# Pairing a minibinder with the strand edge of a thioesterase

An exposed β-strand edge poses an awkward chemical problem. Its backbone offers hydrogen bonds, but water already supplies those, so a binder has to line up with the strand and also suit the mix of greasy, polar and charged side chains around it. Here the edge belongs to an acyl-CoA thioesterase from Methylocella sp., and its partner is a 63-residue minibinder. Every structure and binding outcome below is computed, not measured.

Target sequence: MREKDSDAPEDYAFRTIERIRYADQDPQGHVNNVVFATYLEIGRTQALLPDFLLVENGAAFVVARLSIDFLAEMLWPGEVLIATRVGAVGRSSLQLEQALFQNGRRAARAESVLVLTDKETRRSRAISQAGRDWLAARMTPRAAT

Starting binder: GIVKVNIAPYAKFFGGRIDIEIDPDGDTARVRFRNAPPDAEVRIRATFDDDSEEVVDLTLPAQ

In silico complex, binder last:
């Protein structure tokens, strides 16, 4: 059984790499903490973007919770690996787990809860069975050890 | 309603945790800081569904 704080990029089904921009750094060469949230958002969007099935009929996911653990600084120049996985699927909610890595070191860990929401009424909407099947087919279980 | 909350610590915030909770109606966001450095200065930016923003700058009390 693997401990939570030993997560590696291979434990995440969705991975993307972003080049860290010169403007992302503070005056001391460290990536601004606010940009961590932007990288995490990129990861969520790329993981769920081809999921028009999940948001059909005028729905959208809205972030209800976001928790970020800031674990280590990231440096410019370089790249960030943005890792995302589906942790749980509720009635109208989706829990995502994410991490940011640079050069193999985990710089951040995050959890988010997104709620499927009707764009016009702003009320939550249950995830359809088709949507649940879509998510289940794209969850990558962690490797057994 | 609020659709996004960004928080930018002016000082390094490593070892710390930020929790953001947006109520179901989107009218209120609750932000909690854990293990923040003393007197940390932060900027909280809330973005609404009409693309408007509200920004609050504050100094955290000793935590």
């Amino acid at each position: 059984m693997r401990e939570k704080d030993s997560d590696a990029p291979e434990d995440y089904a969705f991975r993307t790499i972003e080049r860290i921009r010169y403007a992302d750094q503070d005056p001391q060469g460290h990536v601004n903490n606010v940009v961590f949230a932007t990288y995490l958002e990129i990861g969520r969007t790329q993981a769920l973007l081809p999921d028009f099935l999940l948001v059909e009929n005028g729905a959208a996911f809205v972030v209800a919770r976001l928790s970020i653990d800031f674990l280590a600084e990231m440096l410019w120049p370089g790249e960030v690996l943005i890792a995302t996985r589906v942790g749980a699927v509720g009635r109208s909610s989706l829990q995502l787990e994410q991490a940011l890595f640079q050069n193999g070191r985990r710089a951040a860990r995050a959890e988010s809860v997104l709620v499927l929401t009707d764009k016009e009424t702003r009320r939550s909407r249950a995830i359809s069975q088709a949507g649940r099947d879509w998510l289940a087919a794209r969850m990558t279980p962690r490797a057994a050890t | 309603g609020i659709v996004k909350v960004n928080i930018a610590p002016y000082a390094k915030f490593f070892g710390g945790r930020i929790d953001i909770e947006i109520d179901p109606d989107g009218d209120t966001a609750r932000v909690r800081f854990r293990n923040a450095p003393p007197d940390a200065e932060v900027r909280i930016r809330a973005t609404f569904d009409d693309d408007s923003e509200e920004v609050v700058d504050l100094t955290l009390p000793a935590q």

In the starting model, the binder's second strand runs along target residues A64 to F70. Its first strand lies against target N33 and V34, and the connecting loop brings two phenylalanines to target F70. Each mutant is built on the working design, meaning the best design so far, and compared with it. Replacements are always in the binder, and target residues are marked as such.

## The aromatic loop and the paired strand

With N6F, F13S and R17A in place, predicted binding falls. Originally, N6 rests on target V34, F13 meets target F70, and R17 makes a salt bridge to target D69 and a hydrogen bond to target S67. The mutant cannot be placed reliably on the target, so its contacts are unknown, and no single replacement can be blamed.

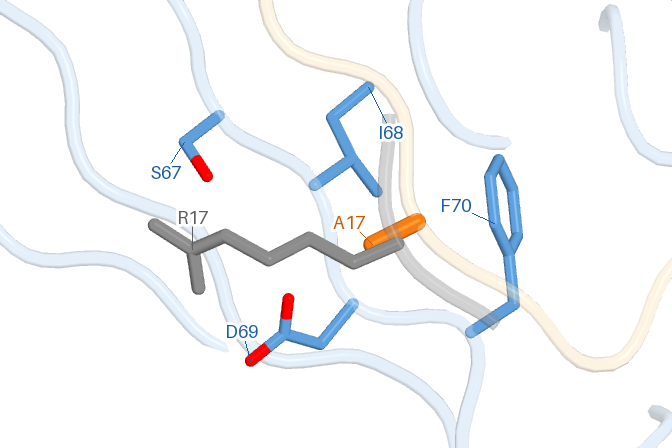
R17A beside target S67, I68, D69 and F70, with the old side chain in gray, the new one in orange and target residues in blue. These views use one predicted model apiece and draw its polar contacts as dashes; the text goes by what most predictions agree on, which may be fewer bonds.

Basically, F13S alone pushes predicted binding downward. Again no dependable complex emerges. Serine is small and polar, so the likely cost is the loss of the ring that lies against target F70.

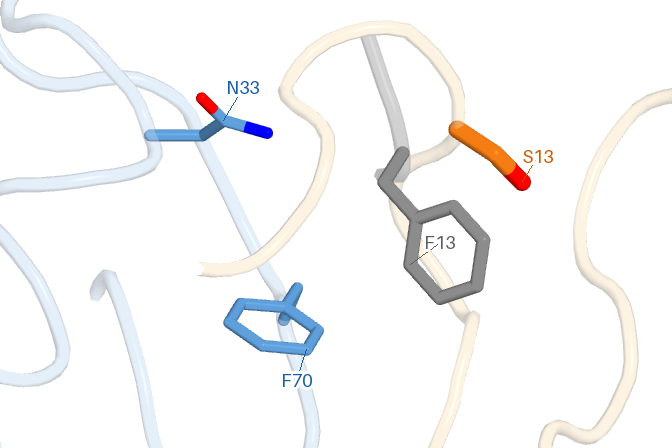
F13S near target N33 and F70.

Carrying K12H and D19L, the binder is expected to attach about as firmly as before. Histidine finds a hydrogen bond to target D26, whereas lysine only grazes the surface. Leucine trades the aspartate's hydrogen bond to target S67 for packing against that serine and target R65, and binder R17 loses its own bond to the serine. The gains and losses may cancel, and neither replacement is kept.

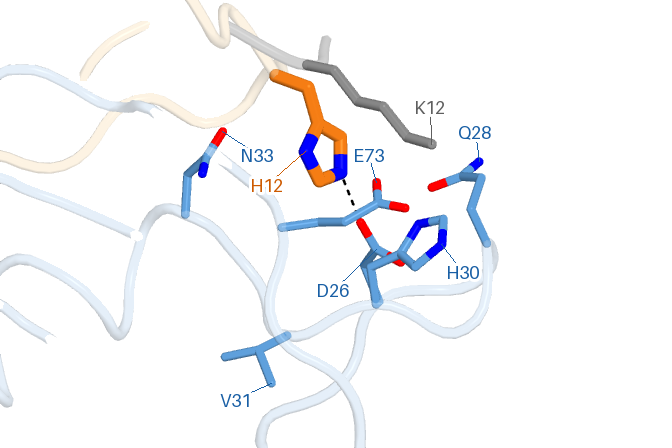
K12H among target D26, Q28, H30, V31, N33 and E73.

For I20G with I22P, the computed verdict is a large loss. Both isoleucines form backbone hydrogen bonds, to target L66 and A64 respectively, and the mutant has no trustworthy binding position. Glycine makes a strand floppy, while proline lacks an amide hydrogen and restricts the backbone, so either could undo the pairing.

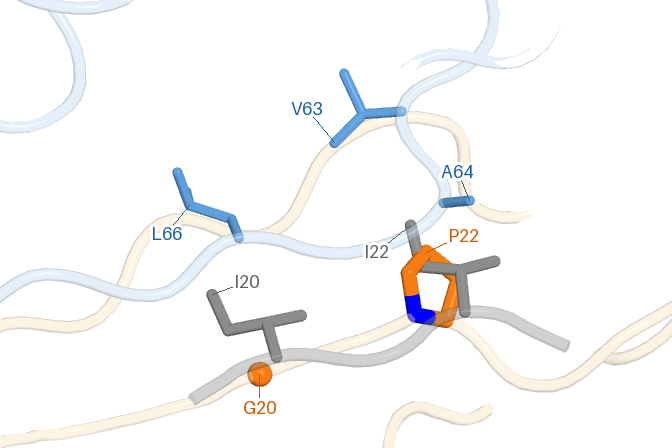
I20G and I22P alongside target V63, A64 and L66.

The K12R variant shows essentially unchanged binding in the prediction. Arginine makes a hydrogen bond to target H30 and a salt bridge to target E73, both of which lysine only brushes. Such bonds may barely repay the cost of shedding water and pinning down a flexible side chain. The starting sequence remains the working design.

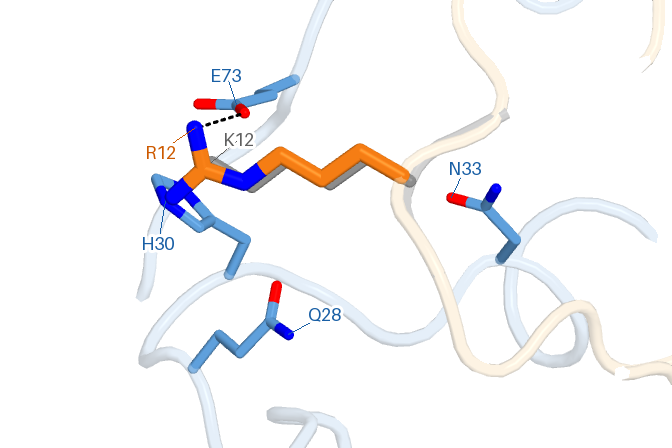
K12R with target Q28, H30, N33 and E73.

With G15K and D19T in place, predicted binding rises, and this mutant becomes the working design. Lysine leans on target L71, in place of the glycine's backbone bond to target F70. Threonine keeps the hydrogen bond to target S67 and adds packing against it and target R65. Its branched side chain also generally suits a strand.

The loop's contacts shift too: binder F13 gains target N33, F36 and A72, while binder F14 leaves target A72 and E73. Binder R17 also drops its bond to target S67. Either replacement, or both, could account for the improvement.

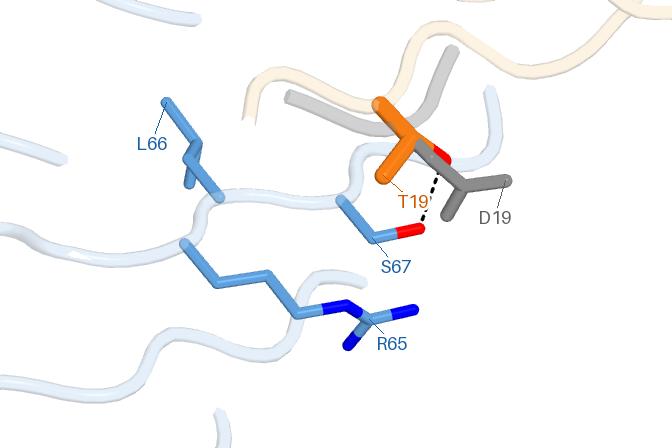
D19T opposite target R65, L66 and S67.

Taken together, K12Q, F14Y and E21A push modelled binding downward. Glutamine gains hydrogen bonds to target D26, V31 and N33. Tyrosine sits against target A72 and E73, giving up the phenylalanine's packing and backbone bond with target N33, and alanine cannot keep the glutamate's salt bridge to target R65. The new polar contacts apparently fail to cover the losses.

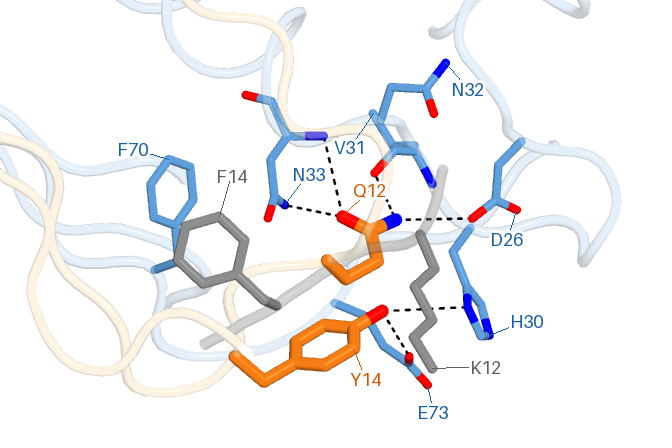
K12Q and F14Y with target residues including D26, V31, N33, F70 and E73.

## The first strand and its neighbors

Carrying I7V, the binder should attach with about equal firmness, according to the model. Both side chains merely skim target V34, so one methyl group probably matters little here. Elsewhere, binder A8 settles onto that valine, and F14 takes over from F13 against target F70. The replacement is not adopted.

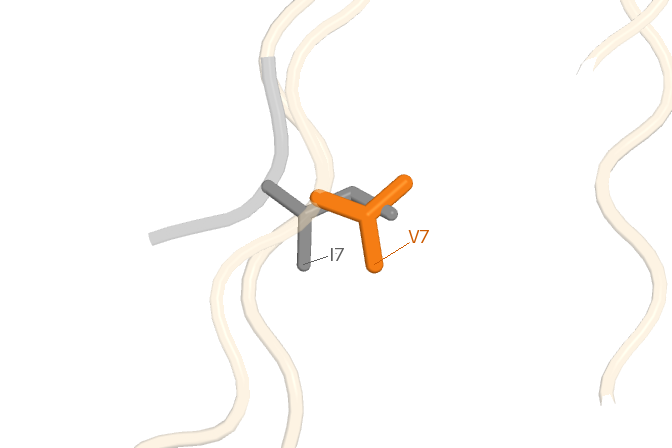
I7V, with no target residue near enough to be drawn.

For K4S, I7V and G16A together, the predicted verdict is a loss. Serine gives up the lysine's faint contact with target E41, valine stays peripheral, and alanine preserves the backbone bond to target F70. The binder shifts, however, and despite some new contacts, F13 no longer nestles against target N33, F36 and A72. The loop may prefer glycine's flexibility, though this mutant does not isolate that effect.

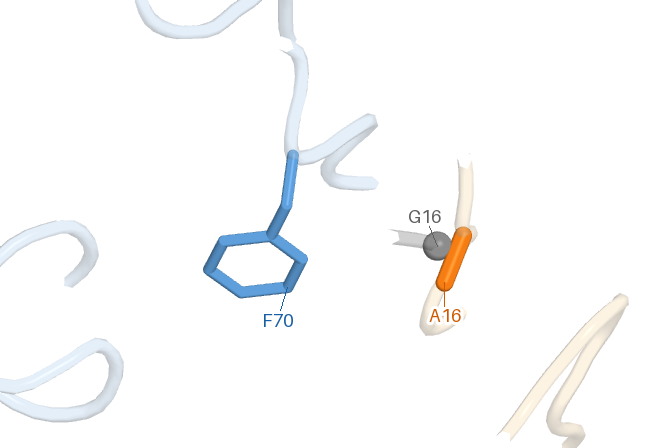
G16A next to target F70.

The variant with I7V, P9L and I20T shows far poorer predicted binding. Beforehand, P9 sits against target N32 and V34, and I20 pairs with the backbone of target L66. Afterward, the model finds no convincing way to dock the binder. Since I7V alone is neutral, suspicion falls on losing the rigid proline, the hydrophobic side chain of I20, or both.

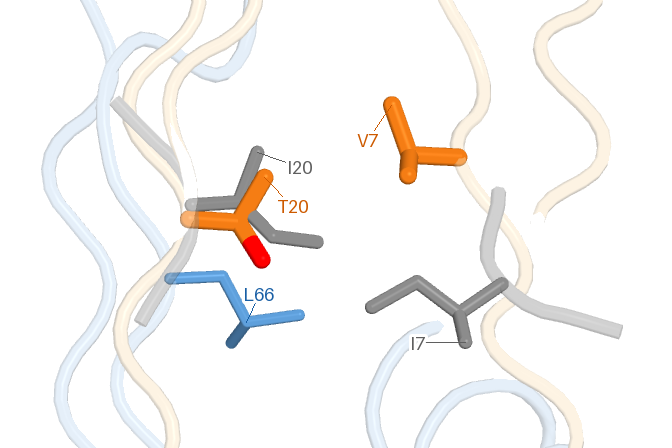
I20T and I7V, shown with target L66.

## Charges along the strand edge

With E21D in place, computed binding rises, and the replacement joins the working design. Aspartate keeps the glutamate's packing and salt bridge with target R65, while neighboring binder I22 gains contact with target A64. An acid that is one carbon shorter may hold the same charge pair with less flexibility and let this end of the strand sit more snugly.

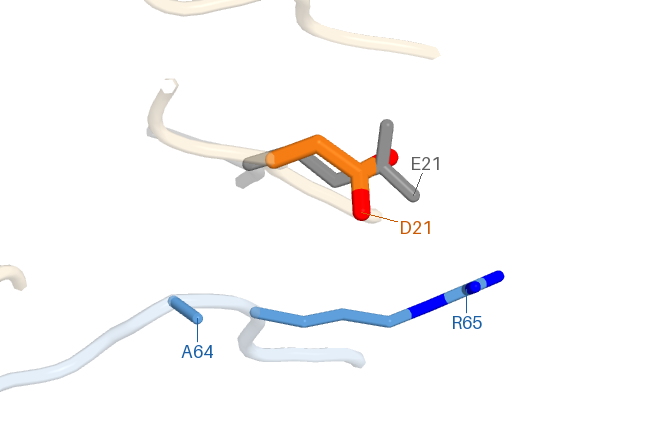
E21D beside target A64 and R65.

Basically, R17P with R32A sends predicted binding downward. Proline still touches target D69 but loses the arginine's salt bridge to it, and proline is generally a poor fit for a strand. On the binder's third strand, R32A removes a positive charge close to target R65 and leaves no lasting contact. Any relief from repulsion is evidently not enough.

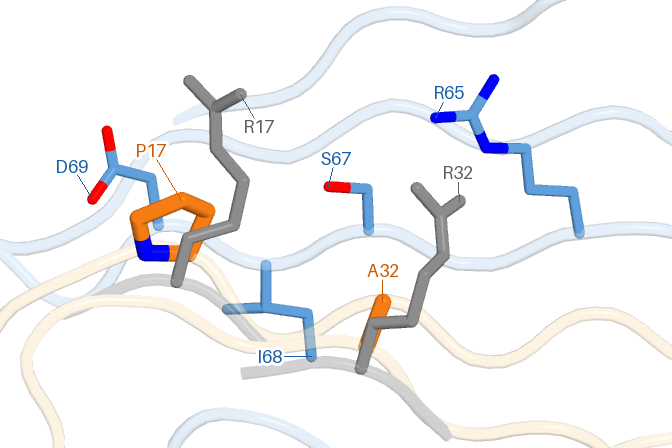
R17P and R32A with target R65, S67, I68 and D69.

Carrying K15D, R32Q and R43L, the binder is predicted to attach much less firmly. Aspartate makes a backbone bond to target F70 but lacks the lysine's packing on target L71. Glutamine has no stable partner, and leucine loses the contact that R43 makes from the fourth strand to target V34. Binder V5 and A8 also lose packing. The mutant removes like-charge pairings with target R105 and R65, so the lost packing may outweigh any electrostatic benefit.

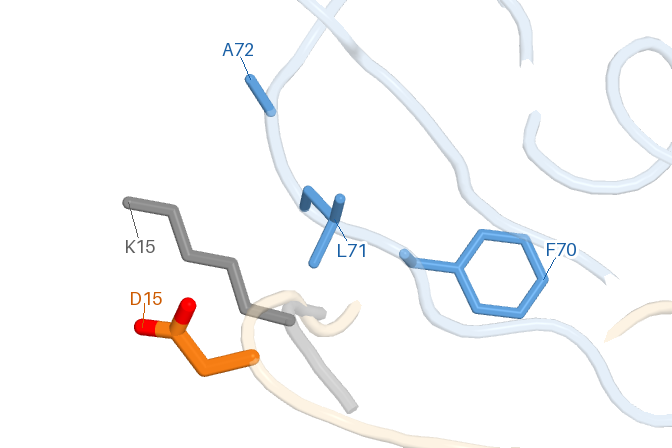
K15D near target F70, L71 and A72.

## Side chains flanking the paired strand

For F13M, the modelled verdict is a loss. In the working design, the ring touches target N33, F36, F70, A72 and E73, and methionine retains only the last of these. Binder F14 moves onto target F70 as binder A8 leaves it. Being hydrophobic seems insufficient at this position, where a broad, rigid ring covers surface that a flexible chain does not.

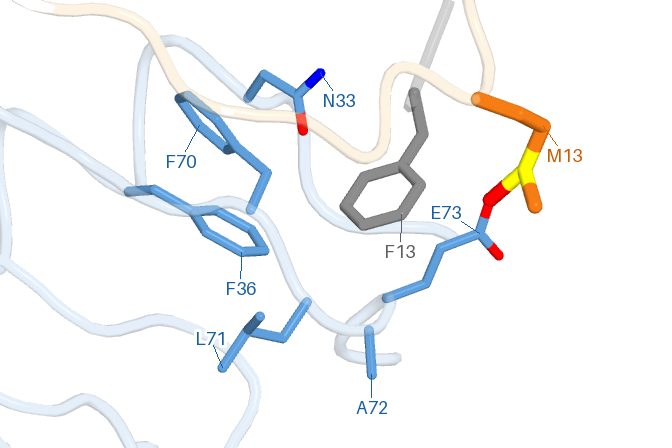
F13M among target N33, F36, F70, L71, A72 and E73.

The A8D variant shows poorer predicted binding. Alanine fits against target N33, V34 and F70, whereas aspartate keeps only the valine. Along the same strand, binder V3 loses target V62, and binder V5 loses target V63 and L66. In this sequence context, a charged group may sit badly against the largely nonpolar patch.

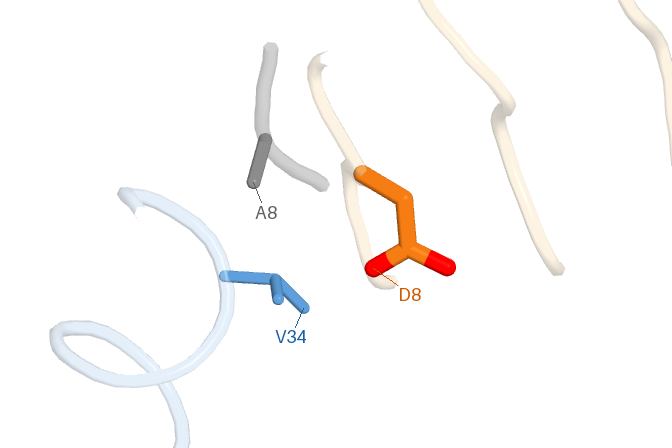
A8D beside target V34, with the old binder laid onto the new pose.

With R32W in place, expected binding falls. The arginine lies near target R65, a seemingly unfavorable pairing, and tryptophan makes no consistent contact with the target. The contacts do not explain this result. R32 might instead help the binder hold its own shape.

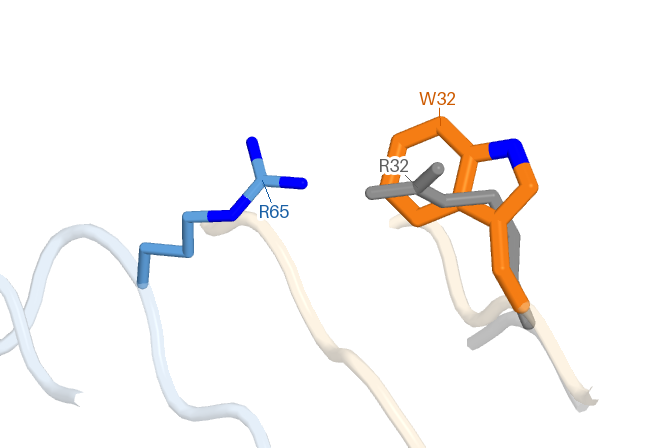
R32W near target R65.

In combination, I7V, A8D and K12P push predicted binding upward, and all three enter the working design. Valine gives up the isoleucine's contact with target L66, aspartate again keeps only target V34, and binder V3 and V5 lose the same packing as with A8D alone. Proline, like lysine before it, hardly reaches target N33.

The visible gain is at binder F14, which adds a backbone hydrogen bond to target N33 and packing against target F70. Proline may stiffen the loop in a useful shape, but it is never tested alone. A8D hurts by itself, so its effect apparently depends on its neighbors or is outweighed by them.

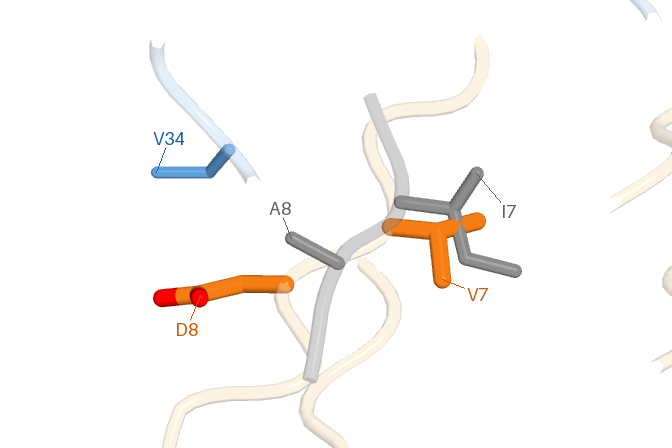
A8D and I7V near target V34, with the old binder laid onto the new pose.

Basically, F13E drives computed binding sharply downward. The ring's contacts with target N33, F36 and A72 disappear, and glutamate is left against target E73, another negative charge. Binder F14 also loses its backbone bond to target N33. Lost packing and charge repulsion probably compound each other.

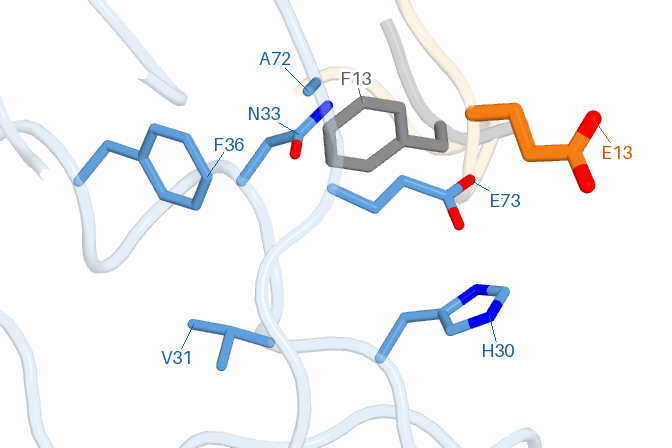
F13E among target H30, V31, N33, F36, A72 and E73.

## The whole interface

The best design overall carries I7V, A8D, K12P, G15K, D19T and E21D. It is predicted to bind far better than the starting binder, and its interface is modelled with confidence.

Final binder: GIVKVNVDPYAPFFKGRITIDIDPDGDTARVRFRNAPPDAEVRIRATFDDDSEEVVDLTLPAQ

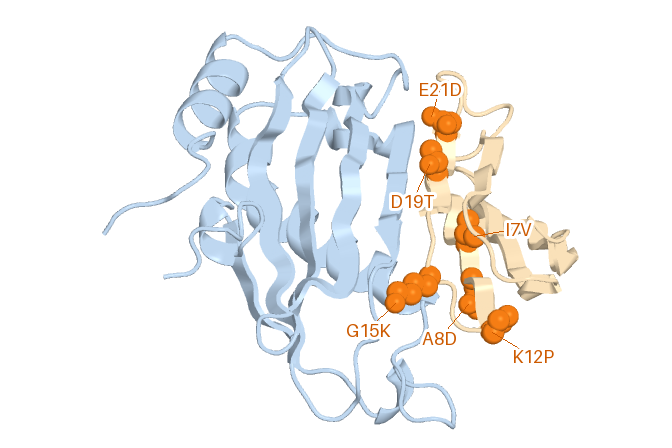
The final complex, with the target in pale blue, the binder in pale orange and side chains that differ from the start as orange spheres.

The predictions favor a binder that continues the target's sheet, with G16, I18, I20 and I22 bonding to the backbone of target F70, I68, L66 and A64. The side chains between them complement their partners: arginine at 17 for target D69, threonine at 19 for target S67, and a short acid at 21 for target R65. Farther out, binder K4 and D49 form salt bridges with target E41 and R122.

In the loop, the models favor phenylalanine at 13, against target F36 and its neighbors, over serine, methionine and especially glutamate. Binder F14 covers target F70 and K15 rests on target L71, while P9 on the first strand meets target N33. Lysine at 15, threonine at 19 and proline at 12 have support only as parts of combinations.

The predictions argue against glycine or proline within the paired strand, and against replacing binder R32 merely because its charge looks misplaced. Extra polar contacts from position 12 bring no evident benefit. What they favor most consistently is an intact paired strand, matched charges along it, and an aromatic loop seated beside it.